The starting design is a 77-residue minibinder that lays its first helix across a bacterial pyridoxamine 5'-phosphate oxidase family protein, while its fourth strand pairs with a target strand. All structures and effects here come from a prediction model rather than measurement, so real binding may differ.

Target: MAAARNDPKLGLGNGRKHRDGDRHRKELVAVAMHDCVLITIDENGMPRARPVGIGEPTEDWSLWIATKRGSRKTRQIMANPKAALHFGFDDIANGHKNSFYASLTGVASVHTDGPNIAAHGPEEKYRSAWDDYPNDLALIRFRPQRMEVMGKGVKPSDSLWQPQGVVLPRKG

Starting binder: MSDKQELQNLAFYQVLDIILLISPDDLKKNYVKEYDAEFRGKTYHVIETLDAETSTITLKIINEKGKSIETRFRIEK

Computed backbone of the complex, before any changes:
């Protein structure tokens, strides 16, 4: 039964833009963003990585991450704002037909003020993750400047792993 | 969620879809493509415009109420 699911991602044979294929990839991307990797630069210049959850970007393409105030990642960002985010989905069961991997590079900042917390803080159902919400909350604002995307069909090539670079516009 | 935020959300996903499907041949000549997209139970009209000289794509996305957003991104060589 489950193998014959009428899931549009299983019917992505055409791969053409703008219909069933586009809808299912959007759903897969949304799921992948819950288990994103944030990369920061530590005090020795070494990259550090950890899982974070991100929501959908705000109007200016900013991605907001809720975390603990005083955490190591927030201290690293305050010392060096260069950061990266990575997320993706491995569609191994379907020969990578829907696979994608996105790496965003840019800058991050840490916010603890009332207005940003009100606008970009976690939904109430997630606030139990903070023992003293909002006093122990910090928000990371990630502002992407460039994106690299990989996936089957991204370039006319035999390689799944050939990235396509994209420059995002100046915020405006 | 506001109409503006919903439009931005679709724009974000549509940008990723375009990047994943676009080929070097697609970038050789200016184009304008218009199509509908279904997103979270609603229908949006999309106008996708390529400026081949700059490899810049502009997306205009219009909801059923006539509200719209516009975003741009440049494909690197």
């Amino acid at each position: 039964m489950a193998a014959a699911r009428n899931d549009p991602k299983l019917g992505l044979g055409n791969g053409r833009k703008h219909r069933d294929g586009d809808r299912h990839r959007k759903e897969l991307v949304a799921v992948a963003m819950h288990d994103c990797v944030l990369i920061t630069i530590d005090e020795n210049g070494m990259p550090r990585a950890r899982p974070v959850g991100i929501g959908e970007p705000t109007e200016d393409w900013s991605l907001w991450i809720a975390t603990k105030r005083g955490s190591r990642k927030t201290r690293q960002i305050m010392a060096n704002p260069k950061a990266a985010l990575h997320f993706g989905f491995d569609d191994i069961a379907n020969g990578h037909k829907n696979s994608f991997y996105a790496s965003l590079t840019g800058v991050a900042s840490v916010h603890t003020d009332g207005p940003n917390i009100a606008a970009h803080g976690p939904e109430e159902k997630y606030r139990s993750a903070w023992d003293d919400y909002p006093n122990d909350l910090a928000l990371i604002r990630f502002r992407p400047q460039r994106m690299e995307v990989m996936g089957k069909g991204v370039k006319p090539s035999d390689s799944l792993w050939q990235p396509q670079g994209v420059v995002l516009p100046r915020k405006g | 969620m506001s109409d503006k935020q919903e439009l931005q959300n679709l724009a974000f996903y549509q940008v990723l879809d375009i990047i994943l499907l676009i080929s070097p041949d697609d970038l050789k000549k200016n184009y304008v493509k218009e199509y509908d997209a279904e997103f979270r139970g609603k229908t949006y009209h999309v106008i996708e415009t390529l400026d081949a000289e700059t490899s810049t794509i502009t997306l205009k996305i219009i909801n059923e109420k006539g509200k719209s957003i516009e975003t741009r991104f440049r494909i690197e060589k």

On the binder's first helix, F12 and Y13 cover target V29, A30, M33, P57 and W61, while L16, I19 and L20 reach the sheet around target M147 and V149. Below, residues belong to the binder unless marked as the target's, and the template is the best design so far.

## Round 1: R72S

R72S, in the fourth strand, leaves predicted affinity about the same. Arginine and serine both only graze target P169, and although the binder shifts, the template keeps R72.

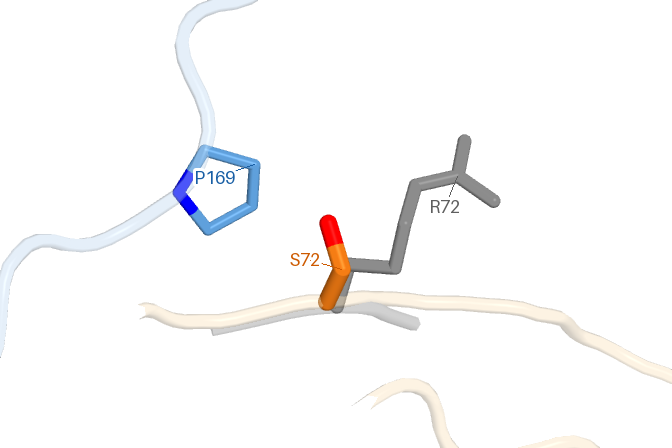
R72S beside target P169, with the old side chain gray, the new one orange and target residues blue. Throughout, dashed lines are the polar contacts of just the one model drawn; the discussion ignores those that don't recur across predictions.

## Round 2: L21G

L21G is expected to help and enters the template. Neither residue, at the end of the first helix, makes a lasting target contact, and neighboring L20 loses its contact with target F100. The contacts don't explain the gain.

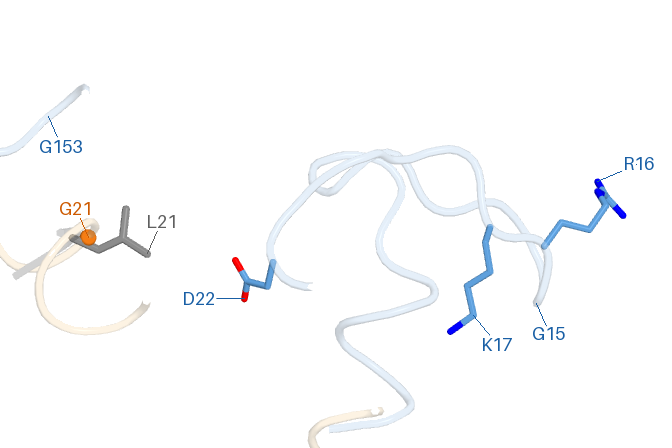
L21G with target R16, K17, D22 and G153.

## Round 3: L20I

With L20I, computed binding goes down. Leucine rests against target R25 and V149; isoleucine keeps the first but trades the second for target V154, with a backbone hydrogen bond. Branching close to the backbone may suit this pocket less well.

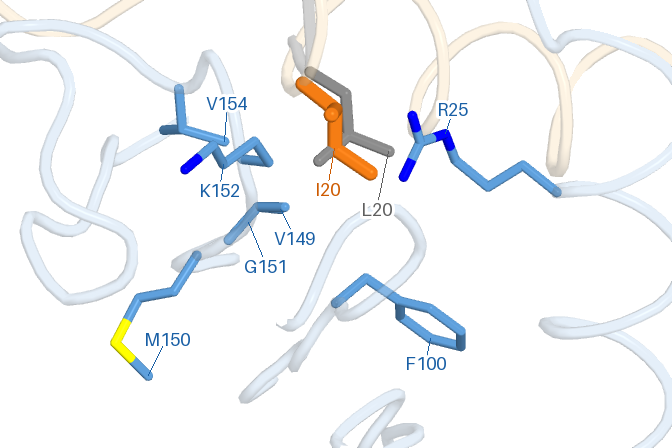
L20I among target R25, F100, V149 and V154.

## Round 4: I22V

The loop substitution I22V comes out behind in the prediction. Isoleucine brushes target G153, and valine skims target G153, V154 and K155. Such faint contacts offer no clear explanation.

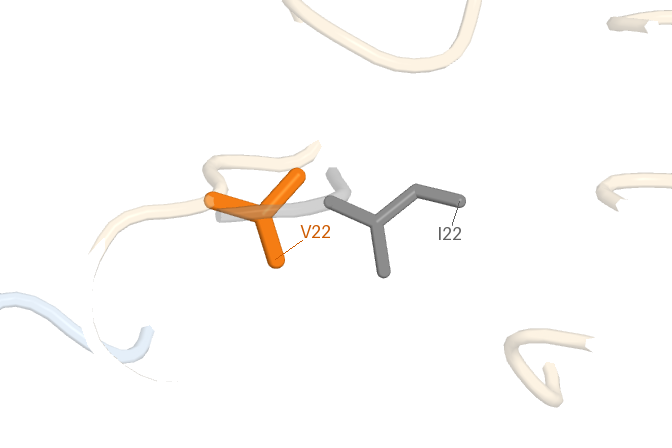
I22V, with no target residue near enough to draw.

## Round 5: N9L

N9L, in the first helix, is expected to reduce affinity. Leucine touches target E56 and P57 but cannot reproduce asparagine's hydrogen bond to that glutamate. Hydrogen bonds from Y13 to target E56 and from Q5 to the target P57 backbone also go, suggesting that this edge prefers polar partners.

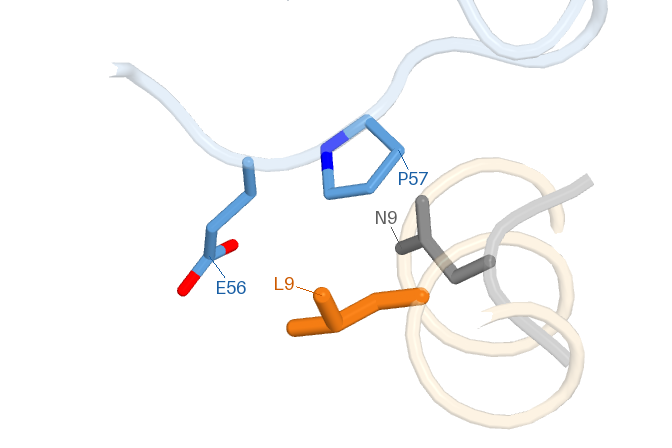
N9L beside target E56 and P57.

## Round 6: A11P and I19A

Predicted affinity rises with A11P and I19A together, and both helix substitutions are kept. P11 meets target W61, where alanine had no steady contact, while A19 largely gives up isoleucine's packing against target V149, Q164 and V166.

The binder shifts, and F12 now also reaches target L63 and L104. Fuller burial of that ring may outweigh the lost packing, but neither substitution can be credited alone.

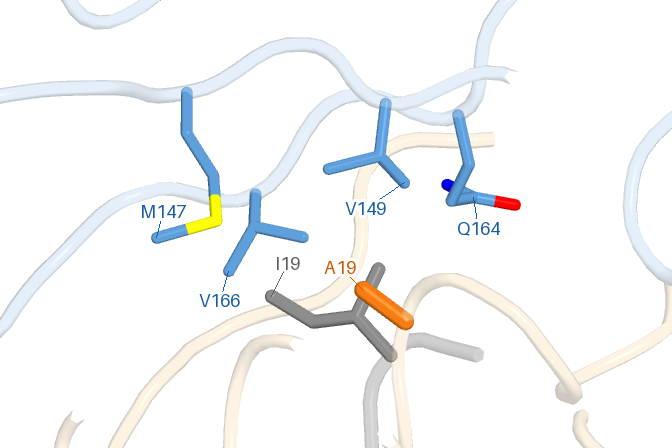
I19A with target M147, V149, Q164 and V166.

## Round 7: R72S

On the current template, R72S comes out ahead in the prediction and is carried forward. Either side chain still only grazes target P169. Elsewhere, D17 gains contact with target R25, while I22 leaves target Q164 and Y35 leaves target R19. The same substitution is neutral in round 1, so its effect is probably indirect and dependent on the intervening changes.

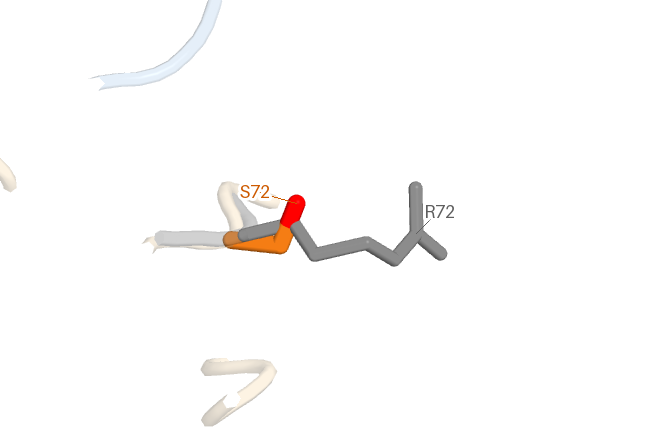
R72S, with no target residue within drawing range.

## Round 8: L16I

Computed binding holds steady with L16I, and the template keeps leucine. This helix position retains target M147 and exchanges target F87 for V29, apparently swapping one hydrophobic contact for a comparable one.

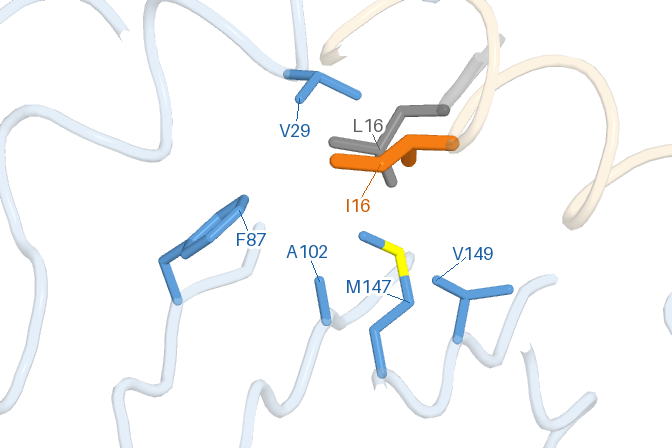
L16I among target V29, F87 and M147.

## Round 9: F39L

F39L, in the first strand, is expected to hurt. Phenylalanine spans target K26 and E27, whereas leucine reaches only the lysine. L10 also loses its packing, and Q14 its hydrogen bond, with target K26. The broad ring may help hold that flexible side chain in place.

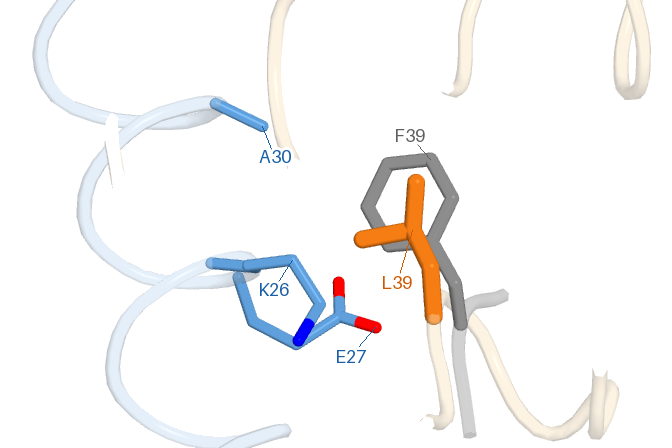
F39L beside target K26, E27 and A30.

## Round 10: I69T

I69T makes little difference to predicted affinity and is not kept. Neither side chain engages the target consistently from this spot in the fourth strand, and a lost contact between M1 and target E56 seems to cost little.

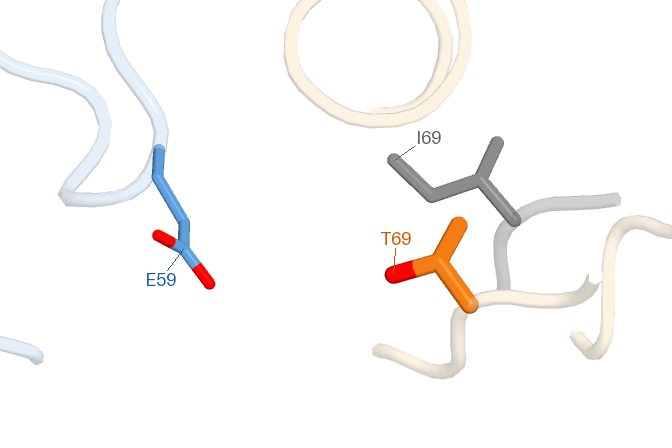
I69T with target E59.

## Round 11: L20K

Predicted affinity falls sharply with L20K. Leucine sits among target R25, F100 and V149, but the lysine variant cannot be placed reliably, so its contacts are unknown. A likely cause is the cost of putting a positive charge in a hydrophobic pocket beside an arginine.

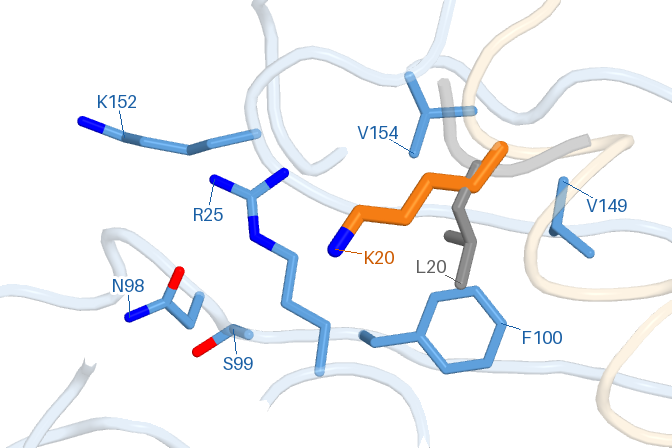
L20K with target R25, F100, V149 and K152.

## Round 12: F12I and Y13K

Together, F12I and Y13K come out far behind in the prediction. I12 keeps target P57 and W61 and adds M147, but loses target M33, L63 and L104. K13 forms a salt bridge with target E56 and touches target L12, giving up tyrosine's broad contact with target K26, V29, A30, M33 and P57.

The binder also shifts. Lost aromatic surface is the probable cause, though each substitution's share is unknown.

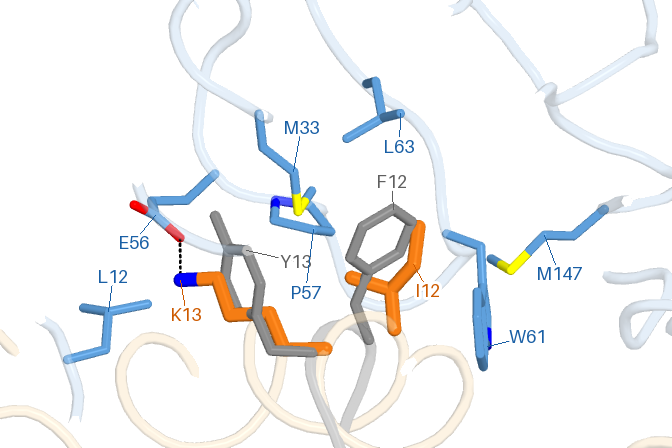
F12I and Y13K among target M33, E56, P57, W61 and L63.

## Round 13: L20P

L20P is expected to reduce affinity. Proline keeps target V149 but exchanges target R25 and F100 for M150 and G151, and D17 loses a backbone hydrogen bond with target R25. The compact ring probably fills the pocket poorly and may distort the helix end.

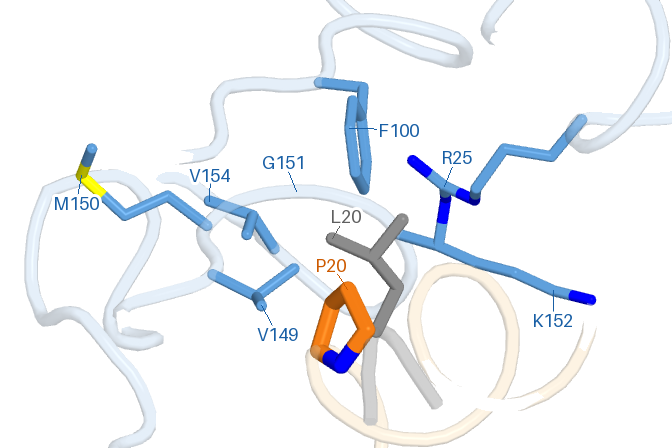
L20P among target R25, F100, V149, M150 and G151.

## Round 14: Y35H

Computed binding goes down with Y35H, in the first strand. Tyrosine lightly touches target R16, while histidine has no steady partner. The backbone hydrogen bond between D17 and target R25 disappears here too, so the cost may be indirect.

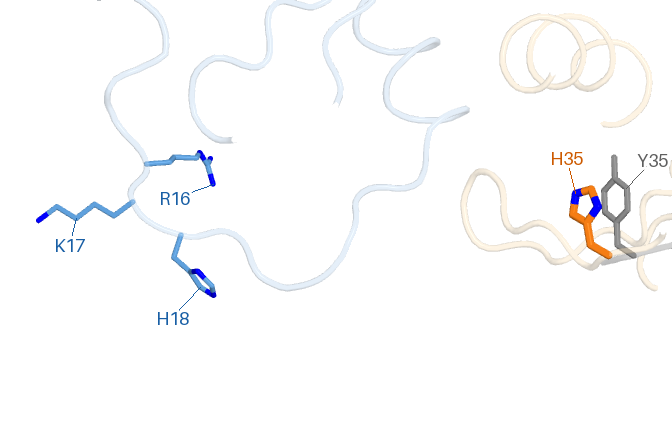
Y35H with target R16, K17 and H18.

## Round 15: V32R

V32R comes out level in the prediction, so valine stays. Neither residue maintains a target contact from this first-strand position, which may explain why the added charge is tolerated.

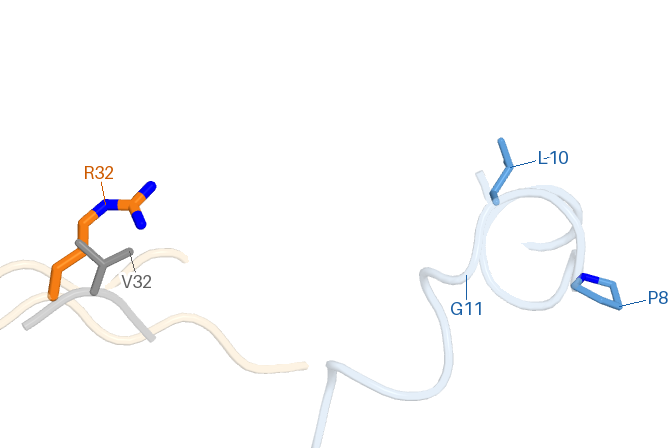
V32R with target P8, L10 and G11.

## Round 16: F73V

F73V is expected to enhance affinity and joins the template. Valine preserves phenylalanine's contact with target V166, which I75 now touches too. I22 regains target Q164 and N9 hydrogen-bonds to the target P57 backbone, although D17 loses packing with target R25 and a salt bridge to target K26. Valine is smaller and well suited to strands, so it may let the fourth strand settle more closely.

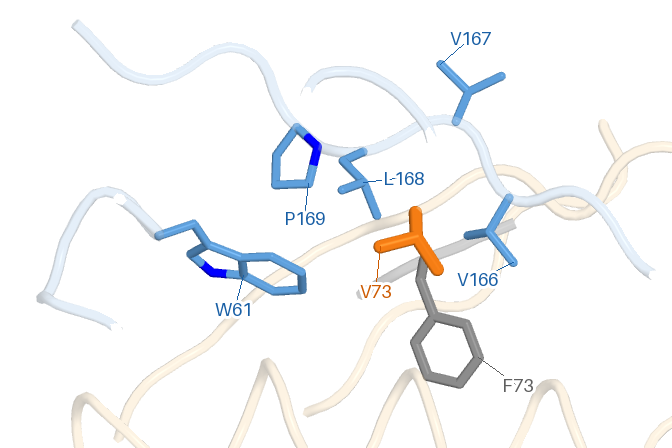
F73V beside target W61, V166 and V167.

## Round 17: L16Y

L16Y sends predicted affinity steeply down. Leucine fits among target V29, F87, M147 and V149. Tyrosine loses target F87, adds target R25, F100 and A102, and hydrogen-bonds to the target Y101 backbone.

However, the binder shifts, pulling F12 off target L63 and L20 off target F100. The ring seems too bulky, gaining its contacts at its neighbors' expense.

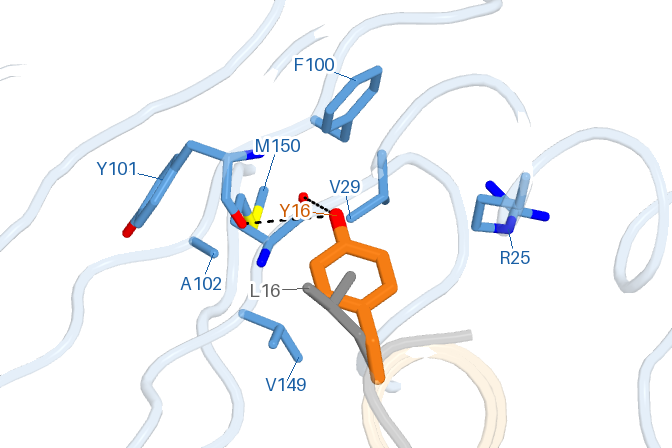
L16Y among target R25, V29, F100, Y101 and A102.

## The final design and what the target favors

The best design comes from round 16 and carries A11P, I19A, L21G, R72S and F73V. It comes out far ahead of the start in the prediction.

Final binder: MSDKQELQNLPFYQVLDIALGISPDDLKKNYVKEYDAEFRGKTYHVIETLDAETSTITLKIINEKGKSIETSVRIEK

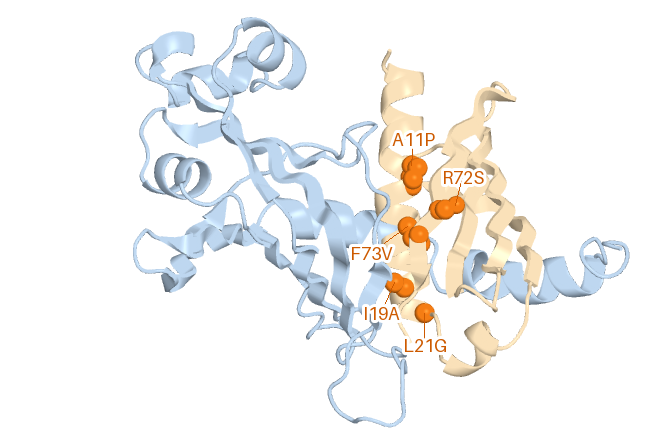
The final complex, with the target pale blue, the binder pale orange and side chains that differ from the start as orange spheres.

The predictions favor a helix with aromatic residues at 12 and 13, covering the target surface around M33, P57 and W61. They favor a medium aliphatic residue at 16, either leucine or isoleucine, and leucine at 20 against target R25, F100 and V149. Around that core, they prefer a hydrogen-bonding residue at 9, isoleucine at 22, tyrosine at 35 and phenylalanine at 39. In the fourth strand, compact S72 and V73 are favored, with R74 and E76 making backbone hydrogen bonds to target V167 and G165.

The changes to avoid, by the same predictions, are lysine, proline or isoleucine at 20, a bulky ring at 16, leucine at 9 or 39, and replacing the aromatic pair at 12 and 13 together.